# A nanobody against a DUF2218 domain

The starting design was a 119-residue nanobody (VHH) set against the strands of a DUF2218 domain-containing protein from Alphaproteobacteria. Every structure here was predicted, and every verdict on binding came from scoring those models, not from experiment.

Target sequence: MNPAQSDVATPHASRYLSQLLKHFAHKLPVEMEEGSGRIAFPAGVCSLAAEPDVLHMRVDAVDDAECGRLMNVVERHLVRFAFRETLSVDWRTAAWSTEP

Starting nanobody: QVQLQESGGGLVQSGGSLRLSCAASRNIPILLAMGWYRQAPGNQRELVASIIFVVITNYVDSVKGRFTISRDIAENTVYLQMNSLNPEDTAVYYCKGFRWLRGIDTHYWGKGTQVTVSS

Co-folded model of the target and the binder:
Amino acid sequence: MNPAQSDVATPHASRYLSQLLKHFAHKLPVEMEEGSGRIAFPAGVCSLAAEPDVLHMRVDAVDDAECGRLMNVVERHLVRFAFRETLSVDWRTAAWSTEP
Amino acid sequence: QVQLQESGGGLVQSGGSLRLSCAASRNIPILLAMGWYRQAPGNQRELVASIIFVVITNYVDSVKGRFTISRDIAENTVYLQMNSLNPEDTAVYYCKGFRWLRGIDTHYWGKGTQVTVSS
């Protein structure tokens, strides 16, 4: 099972990061750091990091089906928060490194 | 400076148990994933078990059902409970940490702790 990553171009990355973390913190464990955070879903983890012009997103899940579900959940919420702009959200599969 | 600190290794008889611990230094952010590798003399280092956050675990086939990986997120610490040990489990066990930040992977390694299983 490989994680999925997306680097979303936006000048509002920090705002979207905060909105995502706060939204899910109502129901799920959320870890927050300056400029980054992660959300613990029942079958996976969403990791987020903001730079001035990019929101970095990563999904790790127990299998490909759950990975797809989490990608959709995170993307739908992000797009809703970004109602004033059109985001290009392109996910890519990253190889999971199991060796040094 | 020590970034990951292993403990709990030692000598144990076949059939016995050990519990390894590995704590990340306080200056290290909470890691996305942690795991255990081992290396016996003359062999390459191999993955034993890994855990992503607290939800996704993986094990090499030879330890499934005998070893359990777990984590204390608040203490940024990972554990490996090793039961039903046999001499083939003898190795130096290394803690590994993985941090994902802004799409950049950072890997942390401990210095290792010896596990010796006698007949």

Residues are numbered sequentially along each chain, not by an antibody scheme. The nanobody's CDR1 met target Arg38 and Arg58 through Leu32. In CDR2, Ile52, Phe53 and Ile56 covered a stretch including target Ala40, Val45 and Asp60. CDR3 laid Trp100 across target Ser47, Leu48 and His56 to Arg58, while framework residues touched the target's C-terminal tail.

All swaps were in the nanobody, and each variant was compared with the parent sequence, the best design up to that point.

## 1. Ile56Val/Gly103Trp

Ile56Val/Gly103Trp was computed to be unfavorable. In CDR2, the shorter Val56 kept target Val62 and reached Gly44, but let go of Asp60 and Ala61. In CDR3, Trp103 leaned on target His56, which glycine had only grazed. That added contact brought no net benefit, though neither swap could be blamed alone.

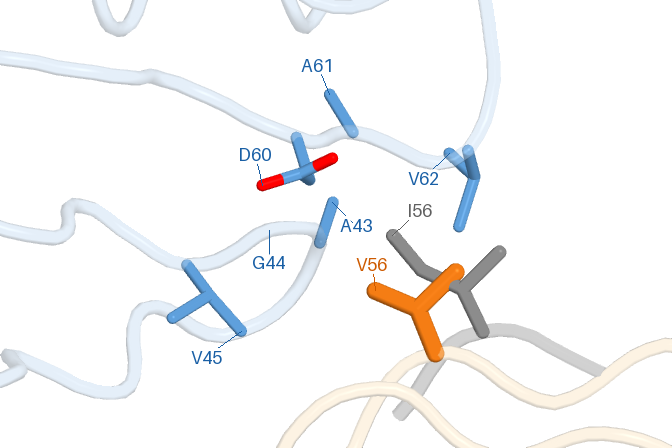
Ile56Val near target Gly44, Asp60, Ala61 and Val62, with the old side chain gray, the new one orange and target residues blue. The close-ups each come from a single predicted structure, whose polar contacts are dashed; the description keeps to bonds found in a majority of the models.

## 2. Val55Trp/Arg102Met

The calculation strongly disfavored Val55Trp/Arg102Met. No reliable complex emerged, leaving only the old contacts to interpret. Val55 of CDR2 had skimmed target Phe41, Pro42, Gly44 and Val45, where an indole may not have fitted. Arg102 of CDR3 had rested against target Glu51 and His56, and methionine removed its positive charge beside the glutamate.

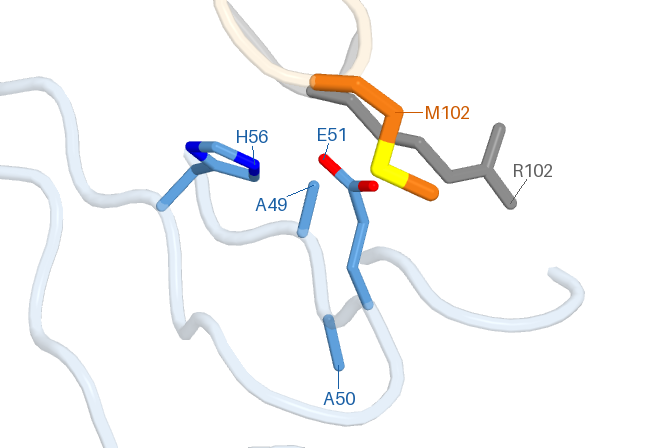
Arg102Met beside target Glu51 and His56.

## 3. Leu31Lys/Leu32Met

The CDR1 pair Leu31Lys/Leu32Met was far inferior by the score, and its placement was uncertain. Leu31 had brushed target Arg38, while Leu32 had lain against both Arg38 and Arg58. Lysine may have brought like charges together, and flexible methionine may have fitted the arginines less well than branched leucine.

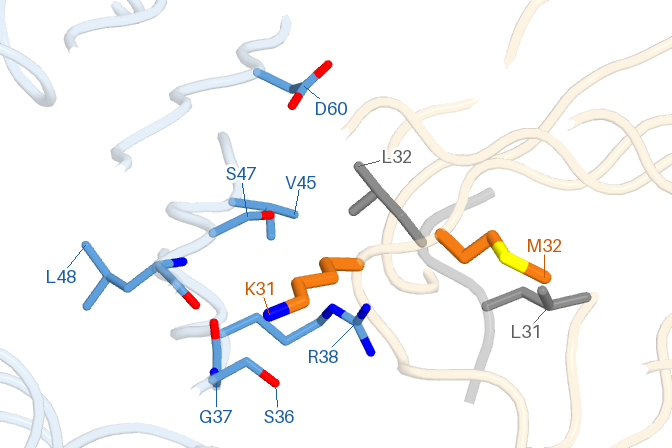
Leu31Lys/Leu32Met, laid onto the parent's pose, near target Arg38, Ser47 and Asp60.

## 4. Leu32Ala/Ile52Arg/Phe98Tyr/Asp105Glu

Leu32Ala/Ile52Arg/Phe98Tyr/Asp105Glu was computed to be highly unfavorable, with no dependable binding geometry. Alanine removed most of the side chain that had met the target's arginines, and Arg52 put a charge where isoleucine had touched target Asp60 and Trp96. The two CDR3 swaps enlarged residues near target Arg58. Any of these could have been responsible.

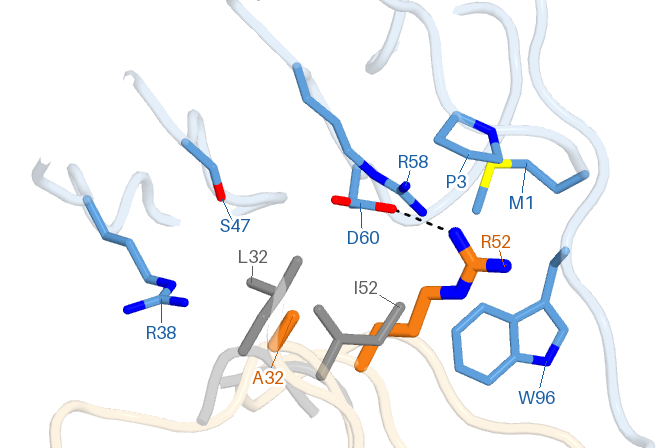
Ile52Arg and Leu32Ala among target Arg38, Arg58, Asp60 and Trp96.

## 5. Ile52Val/Ile56Val/Phe98Leu

Ile52Val/Ile56Val/Phe98Leu was favored by the calculation and became the parent sequence. Val52 kept target Asp60 and traded Trp96 for Val45, while Val56 touched target Gly44, Ala61 and Val62. In CDR3, Leu98 lay against target Trp96, whereas phenylalanine had met Arg58.

Nanobody Ala33 also reached that tryptophan, and nanobody Tyr37 and Lys96 hydrogen-bonded to the backbone of target Ser97, with Tyr37 leaving Thr98. The smaller hydrophobic side chains may together have let the target's tail settle more snugly.

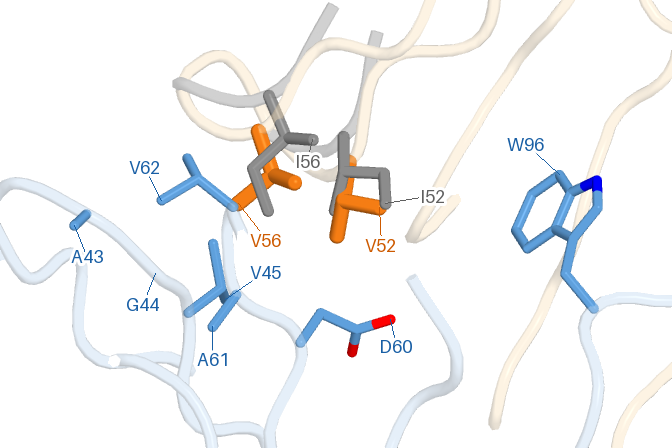
Ile56Val and Ile52Val beside target Gly44, Val45, Asp60, Val62 and Trp96.

## 6. Leu98Val/Trp100Ile

By the score, Leu98Val/Trp100Ile was greatly inferior, and the model could not place it with confidence. The parent's Trp100 had hydrogen-bonded to target Gln5 and spanned Ser47 to Ala49 and His56 to Arg58. Isoleucine offered neither that broad, flat surface nor a side-chain donor. Val98 may also have fallen short of target Trp96.

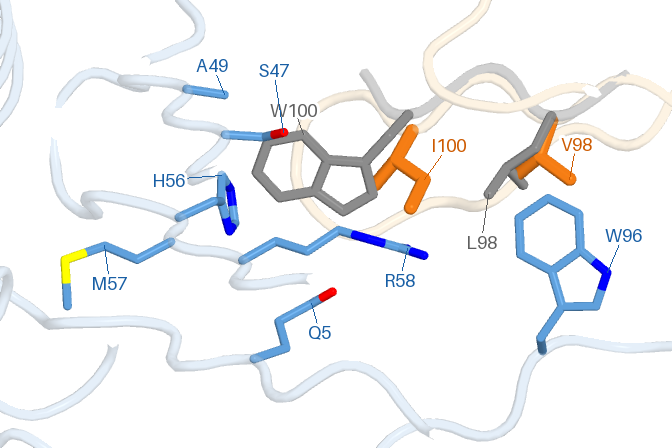
Trp100Ile/Leu98Val, laid onto the parent's pose, near target Gln5, Ser47, His56, Arg58 and Trp96.

## 7. Val56Ile/Trp100Tyr

The calculation disfavored Val56Ile/Trp100Tyr. Tyr100 retained the hydrogen bond to target Gln5 and contact with Ser47 and Arg58, but lost Leu48, Ala49, His56 and Met57. Nanobody Arg102 and Gly103 also lost backbone hydrogen bonds to the target.

Ile56 added contacts with target Met1 and Asp60, and nanobody Arg102 gained a salt bridge to target Glu51. These gains apparently did not make up for the smaller ring's reduced coverage.

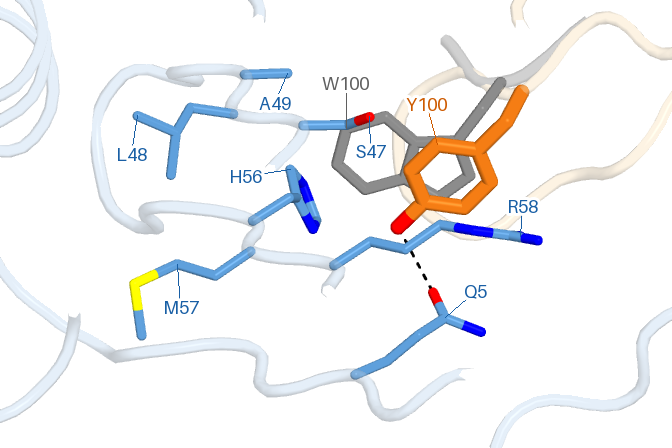
Trp100Tyr over target Gln5, Ser47, Leu48, Ala49, His56, Met57 and Arg58.

## 8. Leu32Val/Val55Leu/Val56Met

Leu32Val/Val55Leu/Val56Met was computed to be very unfavorable and yielded no trustworthy complex. It shortened the CDR1 side chain beside the target's arginines and lengthened two CDR2 valines. Val55 had touched target Ala43 and Val45, and Val56 had touched Gly44, Ala61 and Val62. All three positions stayed hydrophobic, so shape was the likelier problem.

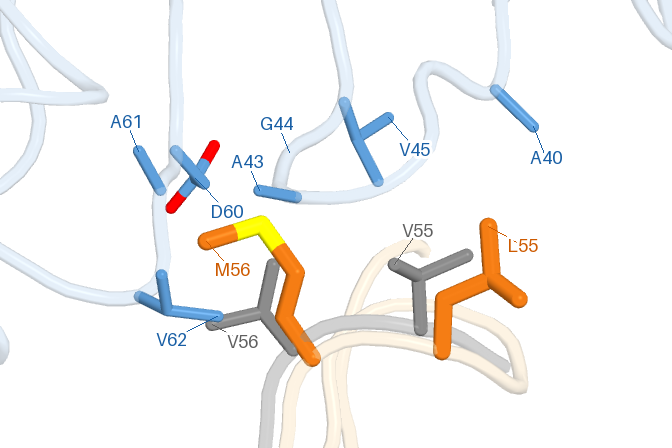
Val56Met and Val55Leu, laid onto the parent's pose, near target Ala43, Gly44, Val45 and Val62.

## 9. Val52Ile/Arg102Gly

Val52Ile/Arg102Gly was essentially neutral by the score, so the parent sequence stayed. Ile52 met target Val45 and Asp60 just as valine had. Gly102 gave up arginine's contact with target Glu51 and its backbone hydrogen bond to His56, bonding instead to Gln5 in place of nanobody Gly103. A salt bridge between nanobody Asp105 and target Arg58 also disappeared. The tie suggested that Arg102 was not essential.

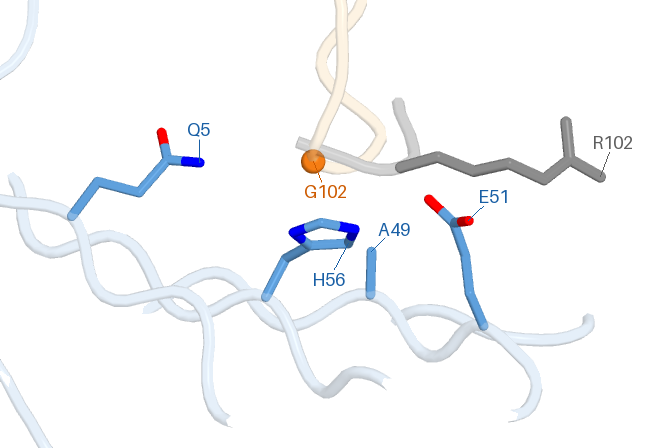
Arg102Gly near target Gln5, Glu51 and His56.

## 10. Val55Tyr/Val56Trp/Trp100Leu/Gly103Asn

The calculation heavily disfavored Val55Tyr/Val56Trp/Trp100Leu/Gly103Asn, for which no credible arrangement was found. Large rings replaced the compact CDR2 valines, while CDR3 lost its indole and the glycine whose backbone had bonded to target Gln5. Crowding in one loop and lost coverage in the other were both plausible causes.

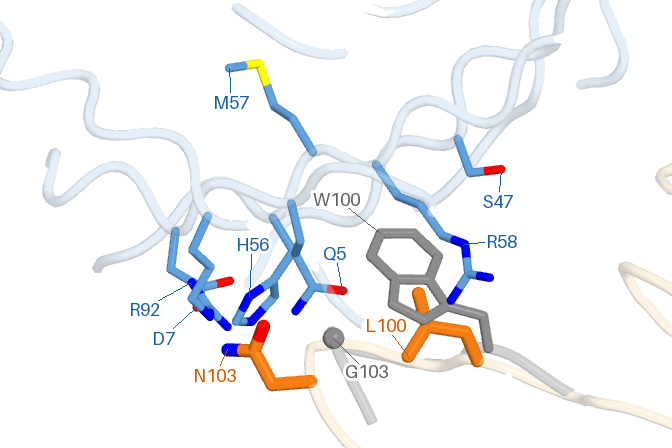
Trp100Leu and Gly103Asn, laid onto the parent's pose, near target Gln5, Ser47, His56 and Arg58.

## 11. Pro29Arg/Ile30Pro

Pro29Arg/Ile30Pro was superior by the score and was carried forward. Nanobody Pro29 had made no lasting contact, whereas Arg29 formed a salt bridge with target Glu33 and a hydrogen bond to Ser36. Pro30 preserved the backbone hydrogen bond to target Arg38 and may have stiffened CDR1. The new charge pair was the most evident explanation, although it was never tested alone.

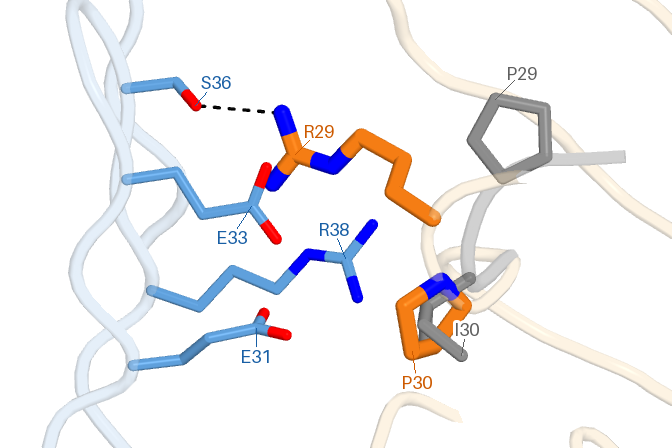
Pro29Arg/Ile30Pro beside target Glu33, Ser36 and Arg38.

## 12. Phe53Trp/Leu101Phe

Phe53Trp/Leu101Phe was computed to be favorable, and both swaps entered the parent sequence. Phe53 had lain against target Ala40 and Val45. Trp53 instead met Glu31 and Arg38, a polar surface that can suit an indole with its NH group and broad aromatic face.

Position 101 in CDR3 made no steady contact before or after. Meanwhile, CDR1 lost its hold on target Ser36 and Arg38, so the contacts explained the gain only in part.

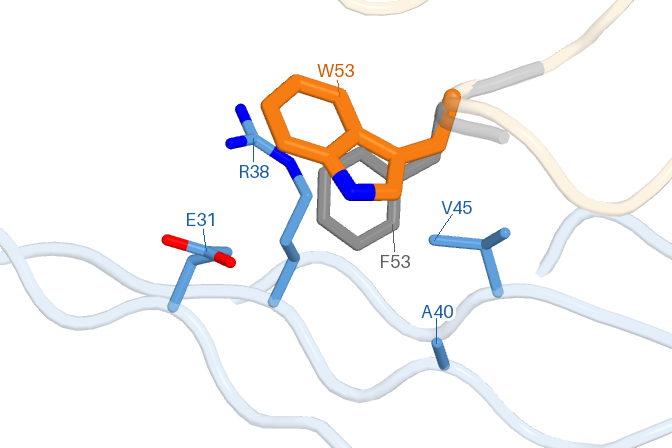
Phe53Trp among target Glu31, Arg38, Ala40 and Val45.

## 13. Trp100Asn/Asp105Glu

Trp100Asn/Asp105Glu proved markedly inferior by the score, with no well-defined placement. Asparagine could still donate a hydrogen bond but could not cover the strands from target Ser47 to Arg58 as the indole had. Glu105 kept the charge of the aspartate that had paired with target Arg58, though its extra length may have altered that geometry.

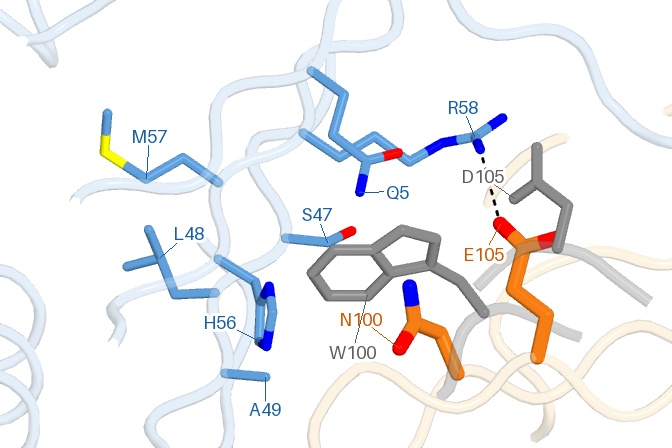
Trp100Asn/Asp105Glu near target Gln5, Ser47, His56 and Arg58.

## 14. Thr57Ile/Asn58Gly/Ile104Arg/Asp105Ser

The calculation favored Thr57Ile/Asn58Gly/Ile104Arg/Asp105Ser, making it the new parent sequence. In CDR2, Ile57 reached target Asp60 and Ala61, where threonine had made no steady contact. Ser105 replaced the salt bridge to target Arg58 with a hydrogen bond. Nanobody positions 58 and 104 had no persistent partners in either design.

Nanobody Trp53 extended to target Pro29 and Val30, while nanobody Val56 left target Gly44 and Ala61. A reseating of CDR2 may have helped, but no single swap could be credited.

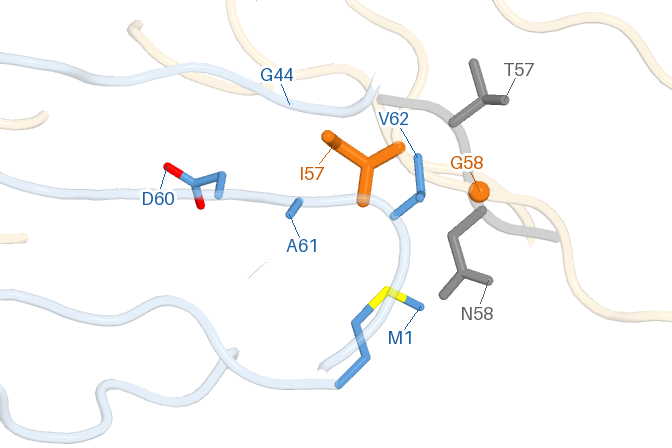
Thr57Ile and Asn58Gly near target Asp60, Ala61 and Val62.

## 15. Val55Thr/Gly103Lys

Val55Thr/Gly103Lys was strongly disfavored by the calculation. Thr55 hydrogen-bonded to the backbone of target Phe41 and Gly44, replacing valine's nonpolar contact with Ala40, Gly44 and Val45. Lys103 touched target His56 but lost glycine's backbone bond to Gln5, and nanobody Trp53 withdrew from target Pro29 and Val30. The new hydrogen bonds may not have repaid the cost of stripping water from a hydroxyl, or lysine may have distorted CDR3.

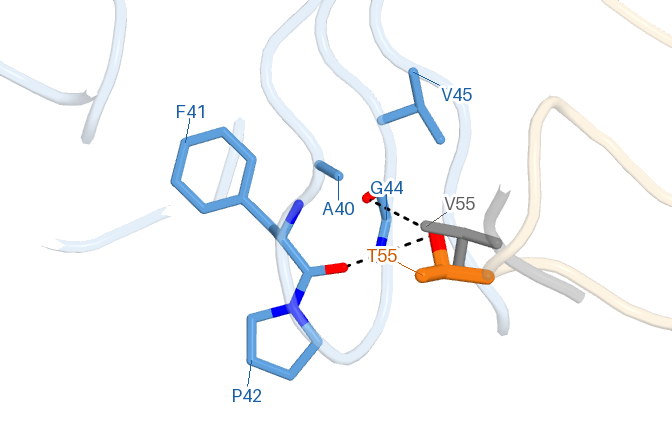
Val55Thr beside target Ala40, Phe41, Gly44 and Val45.

## 16. Trp53Met/Leu98Gln/Arg102Gln/Gly103Glu

Trp53Met/Leu98Gln/Arg102Gln/Gly103Glu was computed to be deeply unfavorable, and its position on the target remained unresolved. Methionine removed an indole that had hydrogen-bonded to target Glu31 and covered Pro29 to Glu31 and Arg38 to Ala40. Gln98 put a polar group where leucine had met target Trp96. The other swaps removed a positive charge near target Glu51 and replaced the flexible glycine with an acid. Their separate effects were unknown.

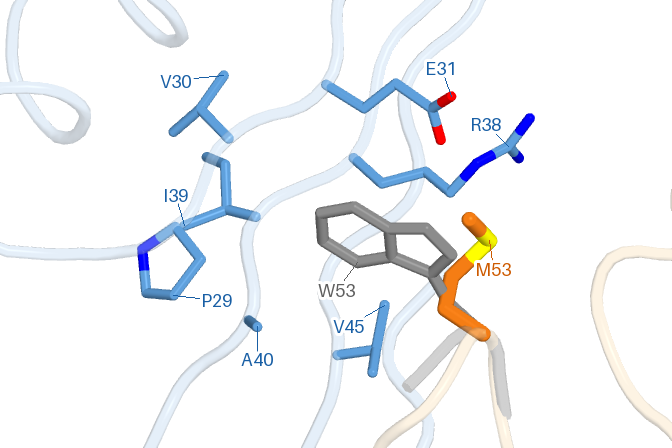
Trp53Met, laid onto the parent's pose, near target Pro29, Val30, Glu31, Arg38 and Ala40.

## What the target wants from a binder

Variant 14 was the best design overall. It was far superior to the start by the score, and its interface was predicted with confidence.

Final nanobody: QVQLQESGGGLVQSGGSLRLSCAASRNIRPLLAMGWYRQAPGNQRELVASIVWVVVIGYVDSVKGRFTISRDIAENTVYLQMNSLNPEDTAVYYCKGLRWFRGRSTHYWGKGTQVTVSS

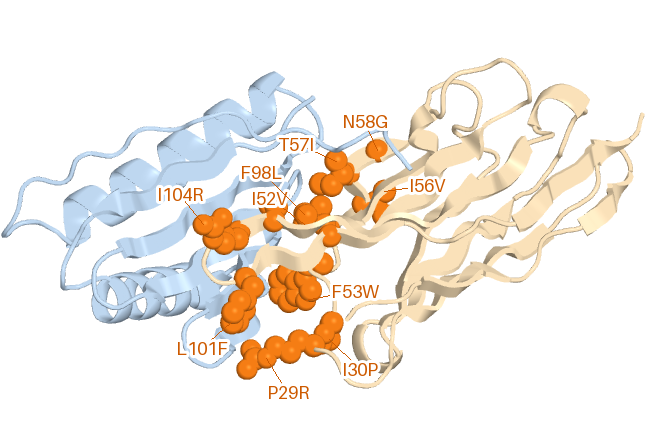
The final complex, with the target pale blue, the nanobody pale orange and side chains that differ from the start as orange spheres.

The predictions favored two broad aromatic anchors on the nanobody: Trp100 across target Gln5, Ser47 to Ala49, His56 and Arg58, and Trp53 around target Glu31 and Arg38. Around these they favored aliphatic side chains of modest size: Leu32 against target Arg38, valine or isoleucine at 52 and Val55 against target Val45, Ile57 beside target Asp60 and Ala61, and Leu98 against target Trp96.

Among polar contacts, the preferred designs paired nanobody Arg29 with target Glu33 and kept Gly103 for its backbone bond to target Gln5. The nanobody's framework held the target's tail. The Arg102 side chain and the salt bridge from position 105 appeared dispensable.

The predictions argued against shrinking Trp100, replacing Leu32 or Gly103, and making Val55 larger or polar. Every variant that did so was disfavored, even when it added contacts. Because swaps always came in groups, these preferences remain inferences about predicted binding.